Client: A lone tryptophan sits among the helices of this site on a bacterial HicA family toxin, part of a type II toxin-antitoxin system. The binder is an antibody Fv.

Target: MGKVERHELWMRLANRPNSVRLEELDQLLRLFGWELHNVRGSHHHYRRGAARLSIPLHRPTLKAVYVRRALAVMQEQIDDA

Starting design: VH: QVQLQESGPGLVAPSQSLSITCTVSGFSLSRYTVNWVRQPPGKGLEWLGMIDFRGSTEYNSALKSRLSISKDNSKSQVFLKMNSLHTDDTARYYCARNKGLYMLYWGQGTTLTVSS VL: DIVLTQSPASLSASVGETVTITCRASGNIDGFLAWYQQKQGKSPQLLVYYADSLADGVPSRFSGSGSGTQYSLKINSLQPDDFGSYYCQHYDEPPLTFGGGTKLEIK

Consultant: That is target W10, which lies against heavy F53. Binder residues are labelled heavy or light, and numbering runs sequentially along each chain. Every structure and outcome here is computed, not measured.

Client: Light D30 pairs with target R40 and touches H45, while light Y50 lies along target A50, A51 and R52. Would D to F at light position 30, with Y to R at 50, improve the binder?

Consultant: Probably not; predicted binding is far worse. No reliable pose emerges. An arginine beside target R52 may be repelled, but this variant cannot separate the substitutions.

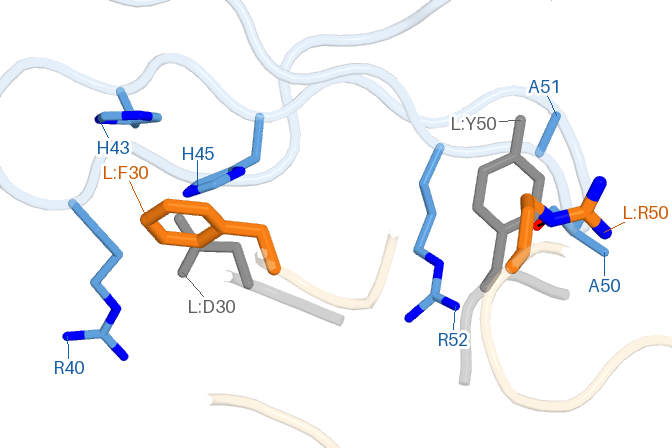
Light Y to R at 50 and D to F at 30 near target R40, H45 and R52, with old side chains gray, new ones orange and target residues blue. Each close-up shows one of several predicted models, with close polar atoms joined by dashes; some don't hold up in repeat predictions, and the text doesn't count them.

Client: Heavy E58 grazes target V65 and R68, and the heavy G100 backbone hydrogen-bonds to target E76. Imagine E to R at 58 and G to D at 100. How would affinity compare?

Consultant: It is predicted to be lower than for the reference, our best design so far. Heavy R58 only brushes target V65. Heavy D100 keeps the backbone bond and meets target V73, but puts negative charge beside E76, a plausible cost.

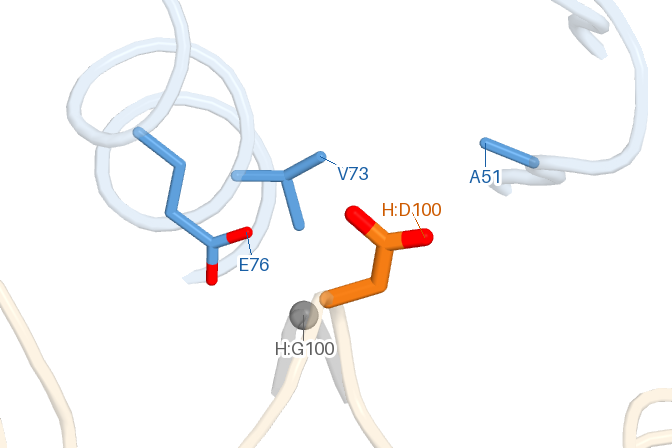
Heavy G to D at 100, with target A51, V73 and E76.

Client: Light S53 skims target A50, and the light Y91 backbone bonds to target R69. With S to E at 53 and Y to W at 91, is binding kept, gained or lost?

Consultant: A large loss is predicted, with no dependable pose. The bulkier tryptophan might disturb its loop, though the glutamate could also contribute.

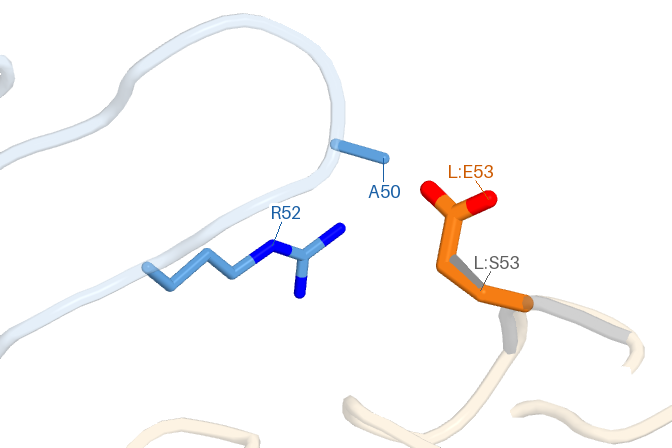
Light S to E at 53, overlaid on the reference pose, with target A50 and R52.

Client: Heavy G100 bonds to target E76, and light E93 rests against target Y66 with a hydrogen bond. True or false: G to N at heavy 100 plus E to I at light 93 boosts affinity.

Consultant: False; predicted affinity stays about level. Heavy N100 keeps the backbone bond and touches target V73, while light I93 contacts target Y66 without bonding. Neither original residue seems essential.

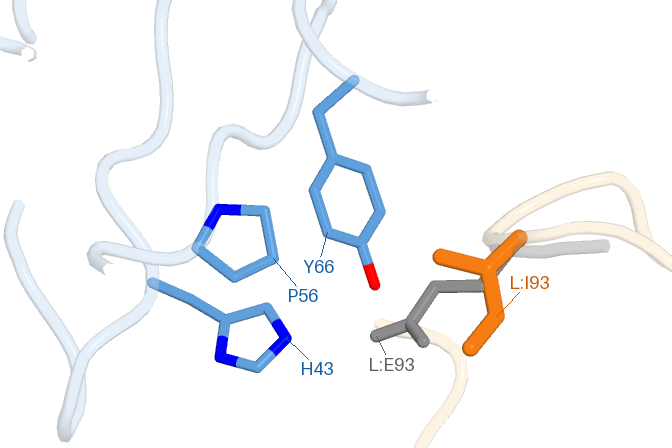
Light E to I at 93, with target H43, P56 and Y66.

Client: Heavy D52 forms a salt bridge with target R68, and heavy L101 nestles against target R69 and V73. Does D to Y at 52 with L to F at 101 compromise recognition?

Consultant: Yes, severely, in the prediction. No convincing complex forms. The lost charge pair or crowding by either ring could be responsible.

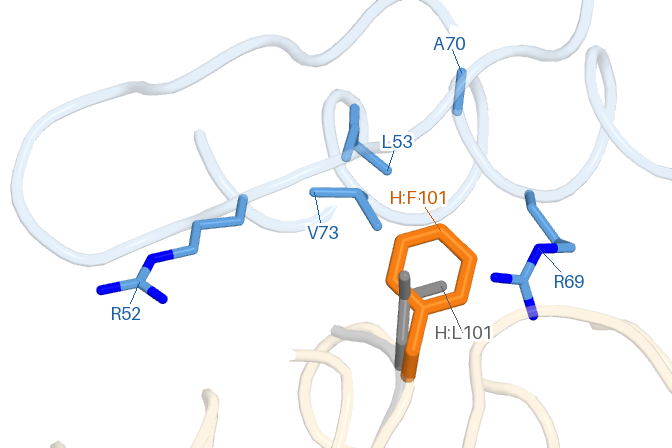
Heavy L to F at 101, overlaid on the reference pose, with target L53, R69 and V73.

Client: Heavy F53 touches target W10, R68, L71 and A72. Is the variant with F to S at position 53 a poorer binder?

Consultant: No, it is predicted to be about equivalent. Heavy S53 and the heavy S30 backbone bond to target Q75, while heavy R54 reaches target W10 and N15. These gains may offset losing the ring and other contacts, including the heavy D52 salt bridge.

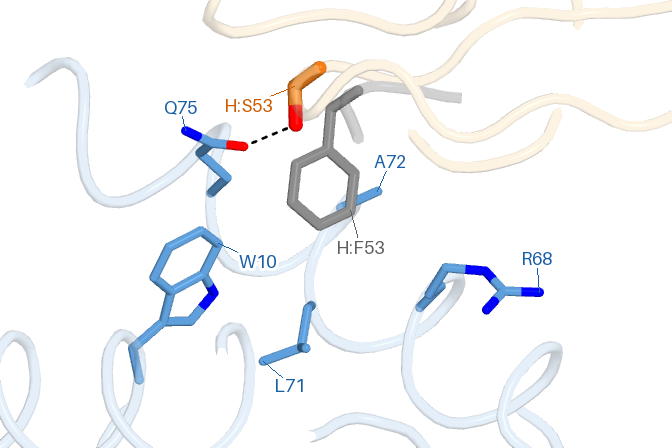
Heavy F to S at 53, with target W10, R68 and Q75.

Client: Heavy F53 covers that same patch, and heavy L101 meets target R69 and V73. Would F to Y at 53 with L to Y at 101 help?

Consultant: Probably not; modelled binding is much worse, and the pose is uncertain. Since heavy 53 tolerates serine, I suspect 101, although tolerating a small residue does not prove there is room for tyrosine.

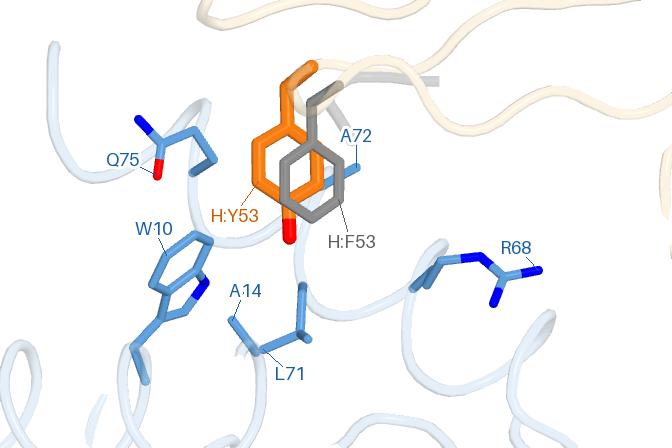
Heavy F to Y at 53, with target W10, L71 and A72.

Client: Imagine D to S at heavy 52 and L to S at heavy 101, shrinking the partners of target R68, R69 and V73. How does affinity compare?

Consultant: Expected affinity is far below the reference, with no trustworthy pose. Serine supplies neither aspartate's charge nor leucine's nonpolar surface, and either loss could matter.

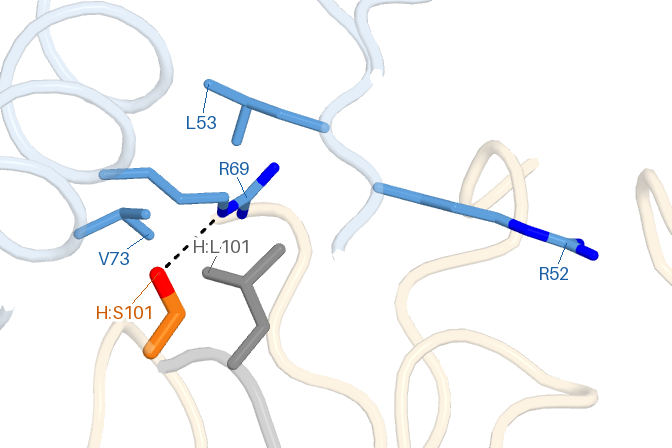
Heavy L to S at 101, with target L53, R69 and V73.

Client: Light Y91 bonds to target R69 through its backbone. Does Y to V at position 91 alone keep, gain or lose binding?

Consultant: It is predicted to lose heavily, leaving no settled pose. A backbone bond does not explain that; perhaps the tyrosine supports the loop or the pairing of heavy and light chains.

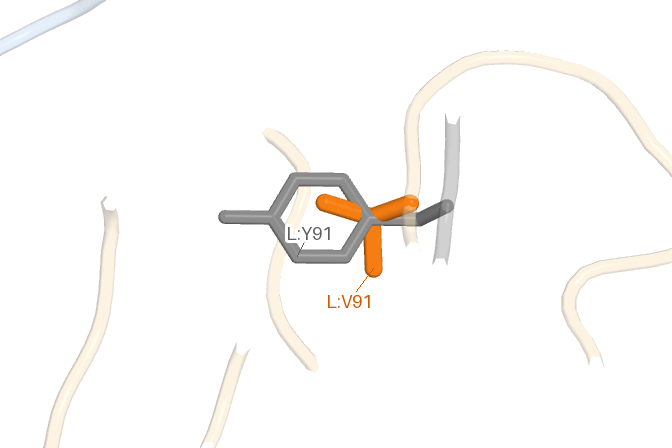
Light Y to V at 91, with no target residue close enough to draw.

Client: Light S53 grazes target A50, and the light D92 backbone bonds to target R69. True or false: S to N at 53 with D to A at 92 raises affinity.

Consultant: True, predicted affinity rises, and this becomes the reference. Both positions keep their contacts. Heavy F53 gains target Q75, while the salt bridges to target R68 and R40 drop out, as does heavy S56 packing. These changes do not readily explain the gain.

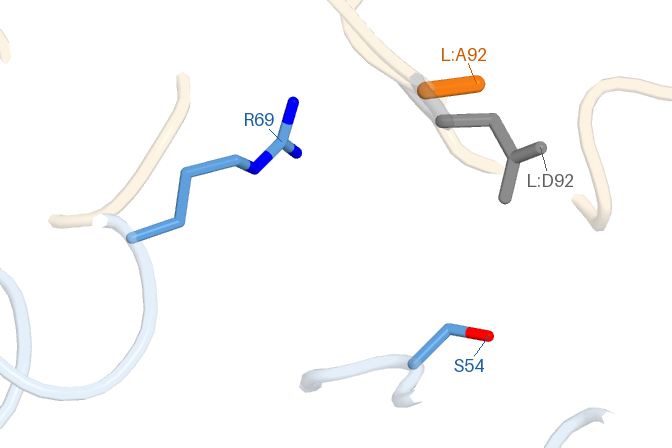
Light D to A at 92, with target S54 and R69.

Client: In this reference, heavy K99 only brushes target E76, and light framework Y49 skims target A50. Does K to L at heavy 99 with Y to F at light 49 compromise recognition?

Consultant: Yes, predicted recognition suffers greatly. Heavy L99 still brushes target E76, and light F49 sits more firmly on target A50, so the contacts explain little. The lysine pairs with target D80 in the starting design, so its charge may matter.

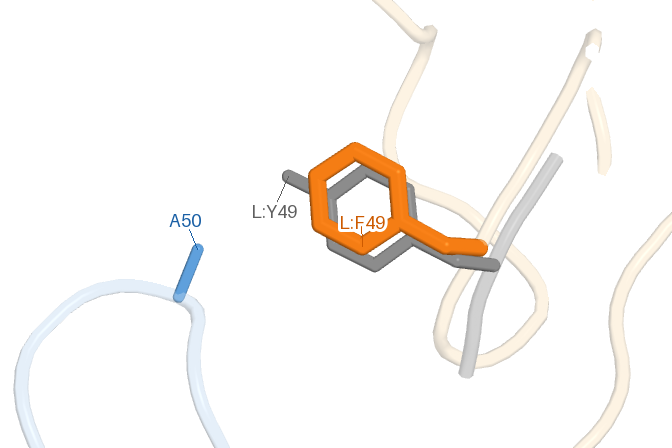
Light Y to F at 49, with target A50.

Client: Heavy D52 now just grazes target R68, and heavy G100 still bonds to target E76. Does D to Q at 52 with G to P at 100 give a poorer binder?

Consultant: Yes, a far poorer one by prediction, without a credible pose. Proline restricts the backbone and lacks an amide hydrogen, so it could break the bond that asparagine and aspartate preserve. The glutamine may contribute too.

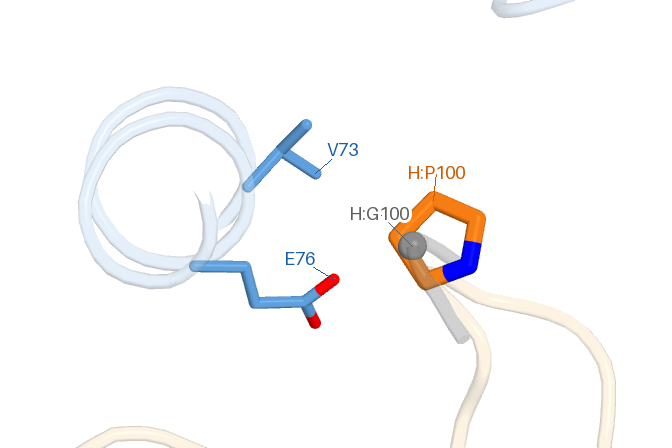
Heavy G to P at 100, overlaid on the reference pose, with target V73 and E76.

Client: Light F32 lies across target R52, L53 and S54, while light L96 has no steady target contact. Would F to M at 32 with L to D at 96 improve things?

Consultant: Probably, yes; computed binding improves, and both substitutions join the reference. Light M32 retains target R52 and L53, and light D96 forms a salt bridge with target R69. Heavy D52 and S56 regain target R68, though light A92 and E93 lose hydrogen bonds. The new charge pair is a plausible cause, but it is not isolated.

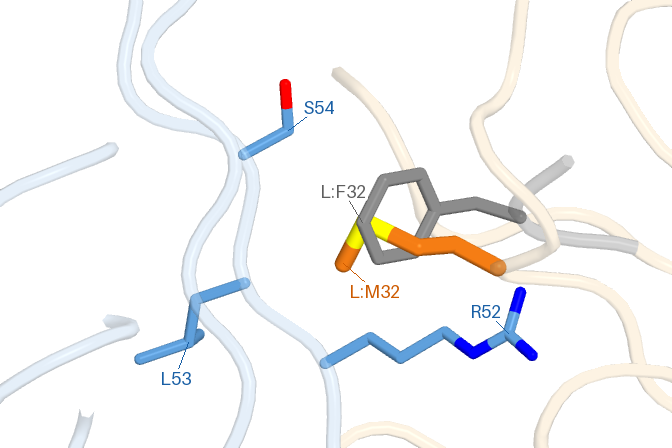
Light F to M at 32, with target R52, L53 and S54.

Client: Heavy R31 touches target Q75 and pairs with D79; light M32 touches target R52 and L53. Imagine R to Y at heavy 31 with M to F at light 32. Where does affinity land?

Consultant: Far below the reference, by prediction. Heavy Y31 scarcely reaches target M11 and Q75, and light F32 holds only target L53. Losing the arginine's salt bridge may outweigh bonds gained elsewhere, though restoring phenylalanine could also cost something.

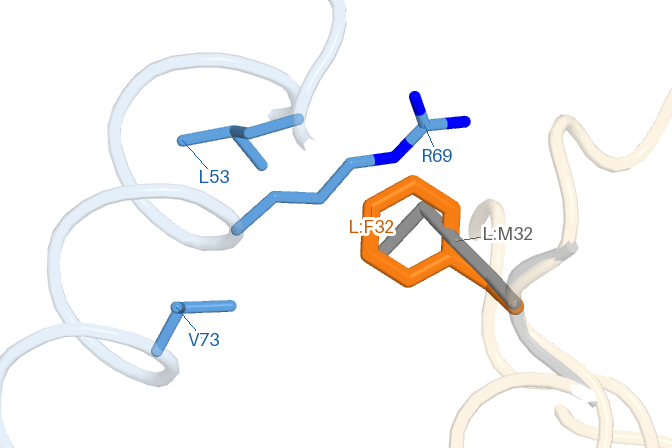
Light M to F at 32, with the reference overlaid on the variant's pose, near target L53, R69 and V73.

Client: Light D30 now touches and hydrogen-bonds to target H45. Does D to F at position 30 alone keep, gain or lose binding?

Consultant: It is expected to keep it, and the reference stands. Light F30 lies against target H43 and H45, perhaps trading a bond for packing, and light D52 pairs with target R52. This points to Y to R at light 50 as the earlier problem, although the background differs.

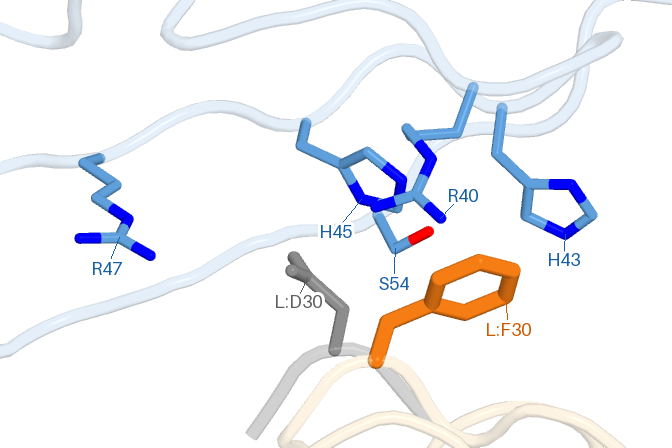
Light D to F at 30, with target H43, H45 and R47.

Client: Heavy L101 contacts target R69 and V73, and light P94 contacts target V65, Y66 and R69. True or false: L to F at heavy 101 with P to F at light 94 boosts affinity.

Consultant: False; predicted affinity falls sharply. Both keep their partners, heavy F101 adds target L53, and the light F94 backbone bonds to target Y66, but the pose shifts. The rings may fit only by displacing the binder.

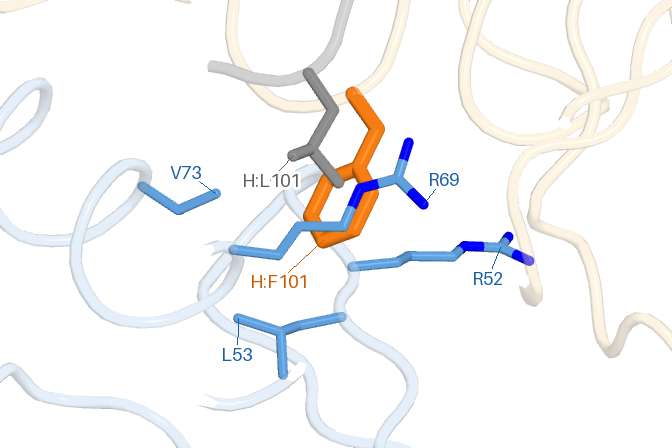
Heavy L to F at 101, with target L53, R69 and V73.

Client: Heavy Y32 rests on target E76. Does Y to R at position 32 compromise recognition?

Consultant: No, predicted recognition improves, and the substitution is carried forward. Heavy R32 still touches target E76 and forms a salt bridge with D79, while heavy R54 gains target R68. Added positive charge probably suits this acidic stretch of helix.

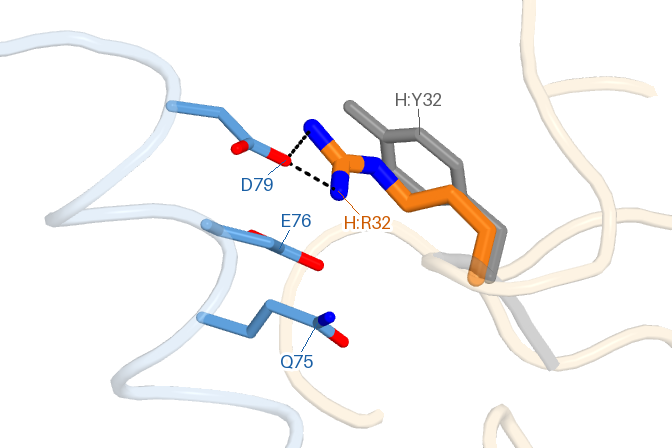
Heavy Y to R at 32, with target Q75, E76 and D79.

Client: Which design is best overall?

Consultant: That last variant, which has a confident modelled interface and far better predicted binding than the start. It carries Y to R at heavy 32 and, in the light chain, F to M at 32, S to N at 53, D to A at 92 and L to D at 96.

Final design: VH: QVQLQESGPGLVAPSQSLSITCTVSGFSLSRRTVNWVRQPPGKGLEWLGMIDFRGSTEYNSALKSRLSISKDNSKSQVFLKMNSLHTDDTARYYCARNKGLYMLYWGQGTTLTVSS VL: DIVLTQSPASLSASVGETVTITCRASGNIDGMLAWYQQKQGKSPQLLVYYADNLADGVPSRFSGSGSGTQYSLKINSLQPDDFGSYYCQHYAEPPDTFGGGTKLEIK

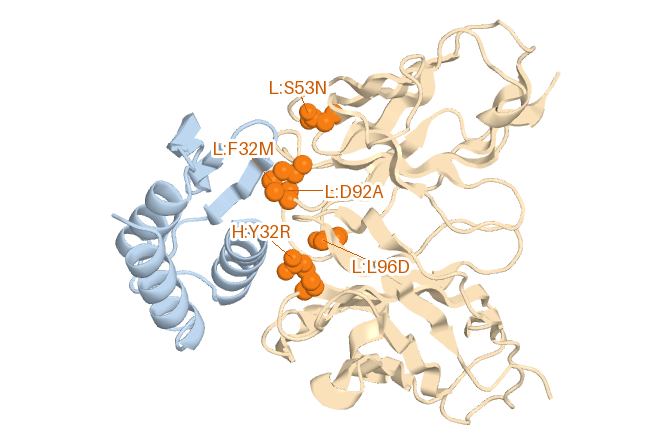
The whole final complex, with the target pale blue, the binder pale orange and side chains that differ from the start as orange spheres.

Client: What does this target want from a binder?

Consultant: The predictions favor charges matched patch by patch. Basic heavy R31, R32 and K99 face target D79 and D80, while acidic heavy D52 and light D96 meet target R68 and R69. Around these, they favor moderate nonpolar side chains: heavy L101 against target L53, R69 and V73, light M32 on the target's strand, and light P94 by target V65 and Y66.

They also favor keeping tyrosine at light 91 and probably light 50, and avoiding rings or serine at heavy 101 and proline or aspartate at heavy 100. Of these warnings, only light 91 rests on a single substitution; the others come from pairs. There is more freedom at heavy 53 and light 30 and 93, where serine, phenylalanine and isoleucine, respectively, appear in variants with roughly unchanged predicted binding.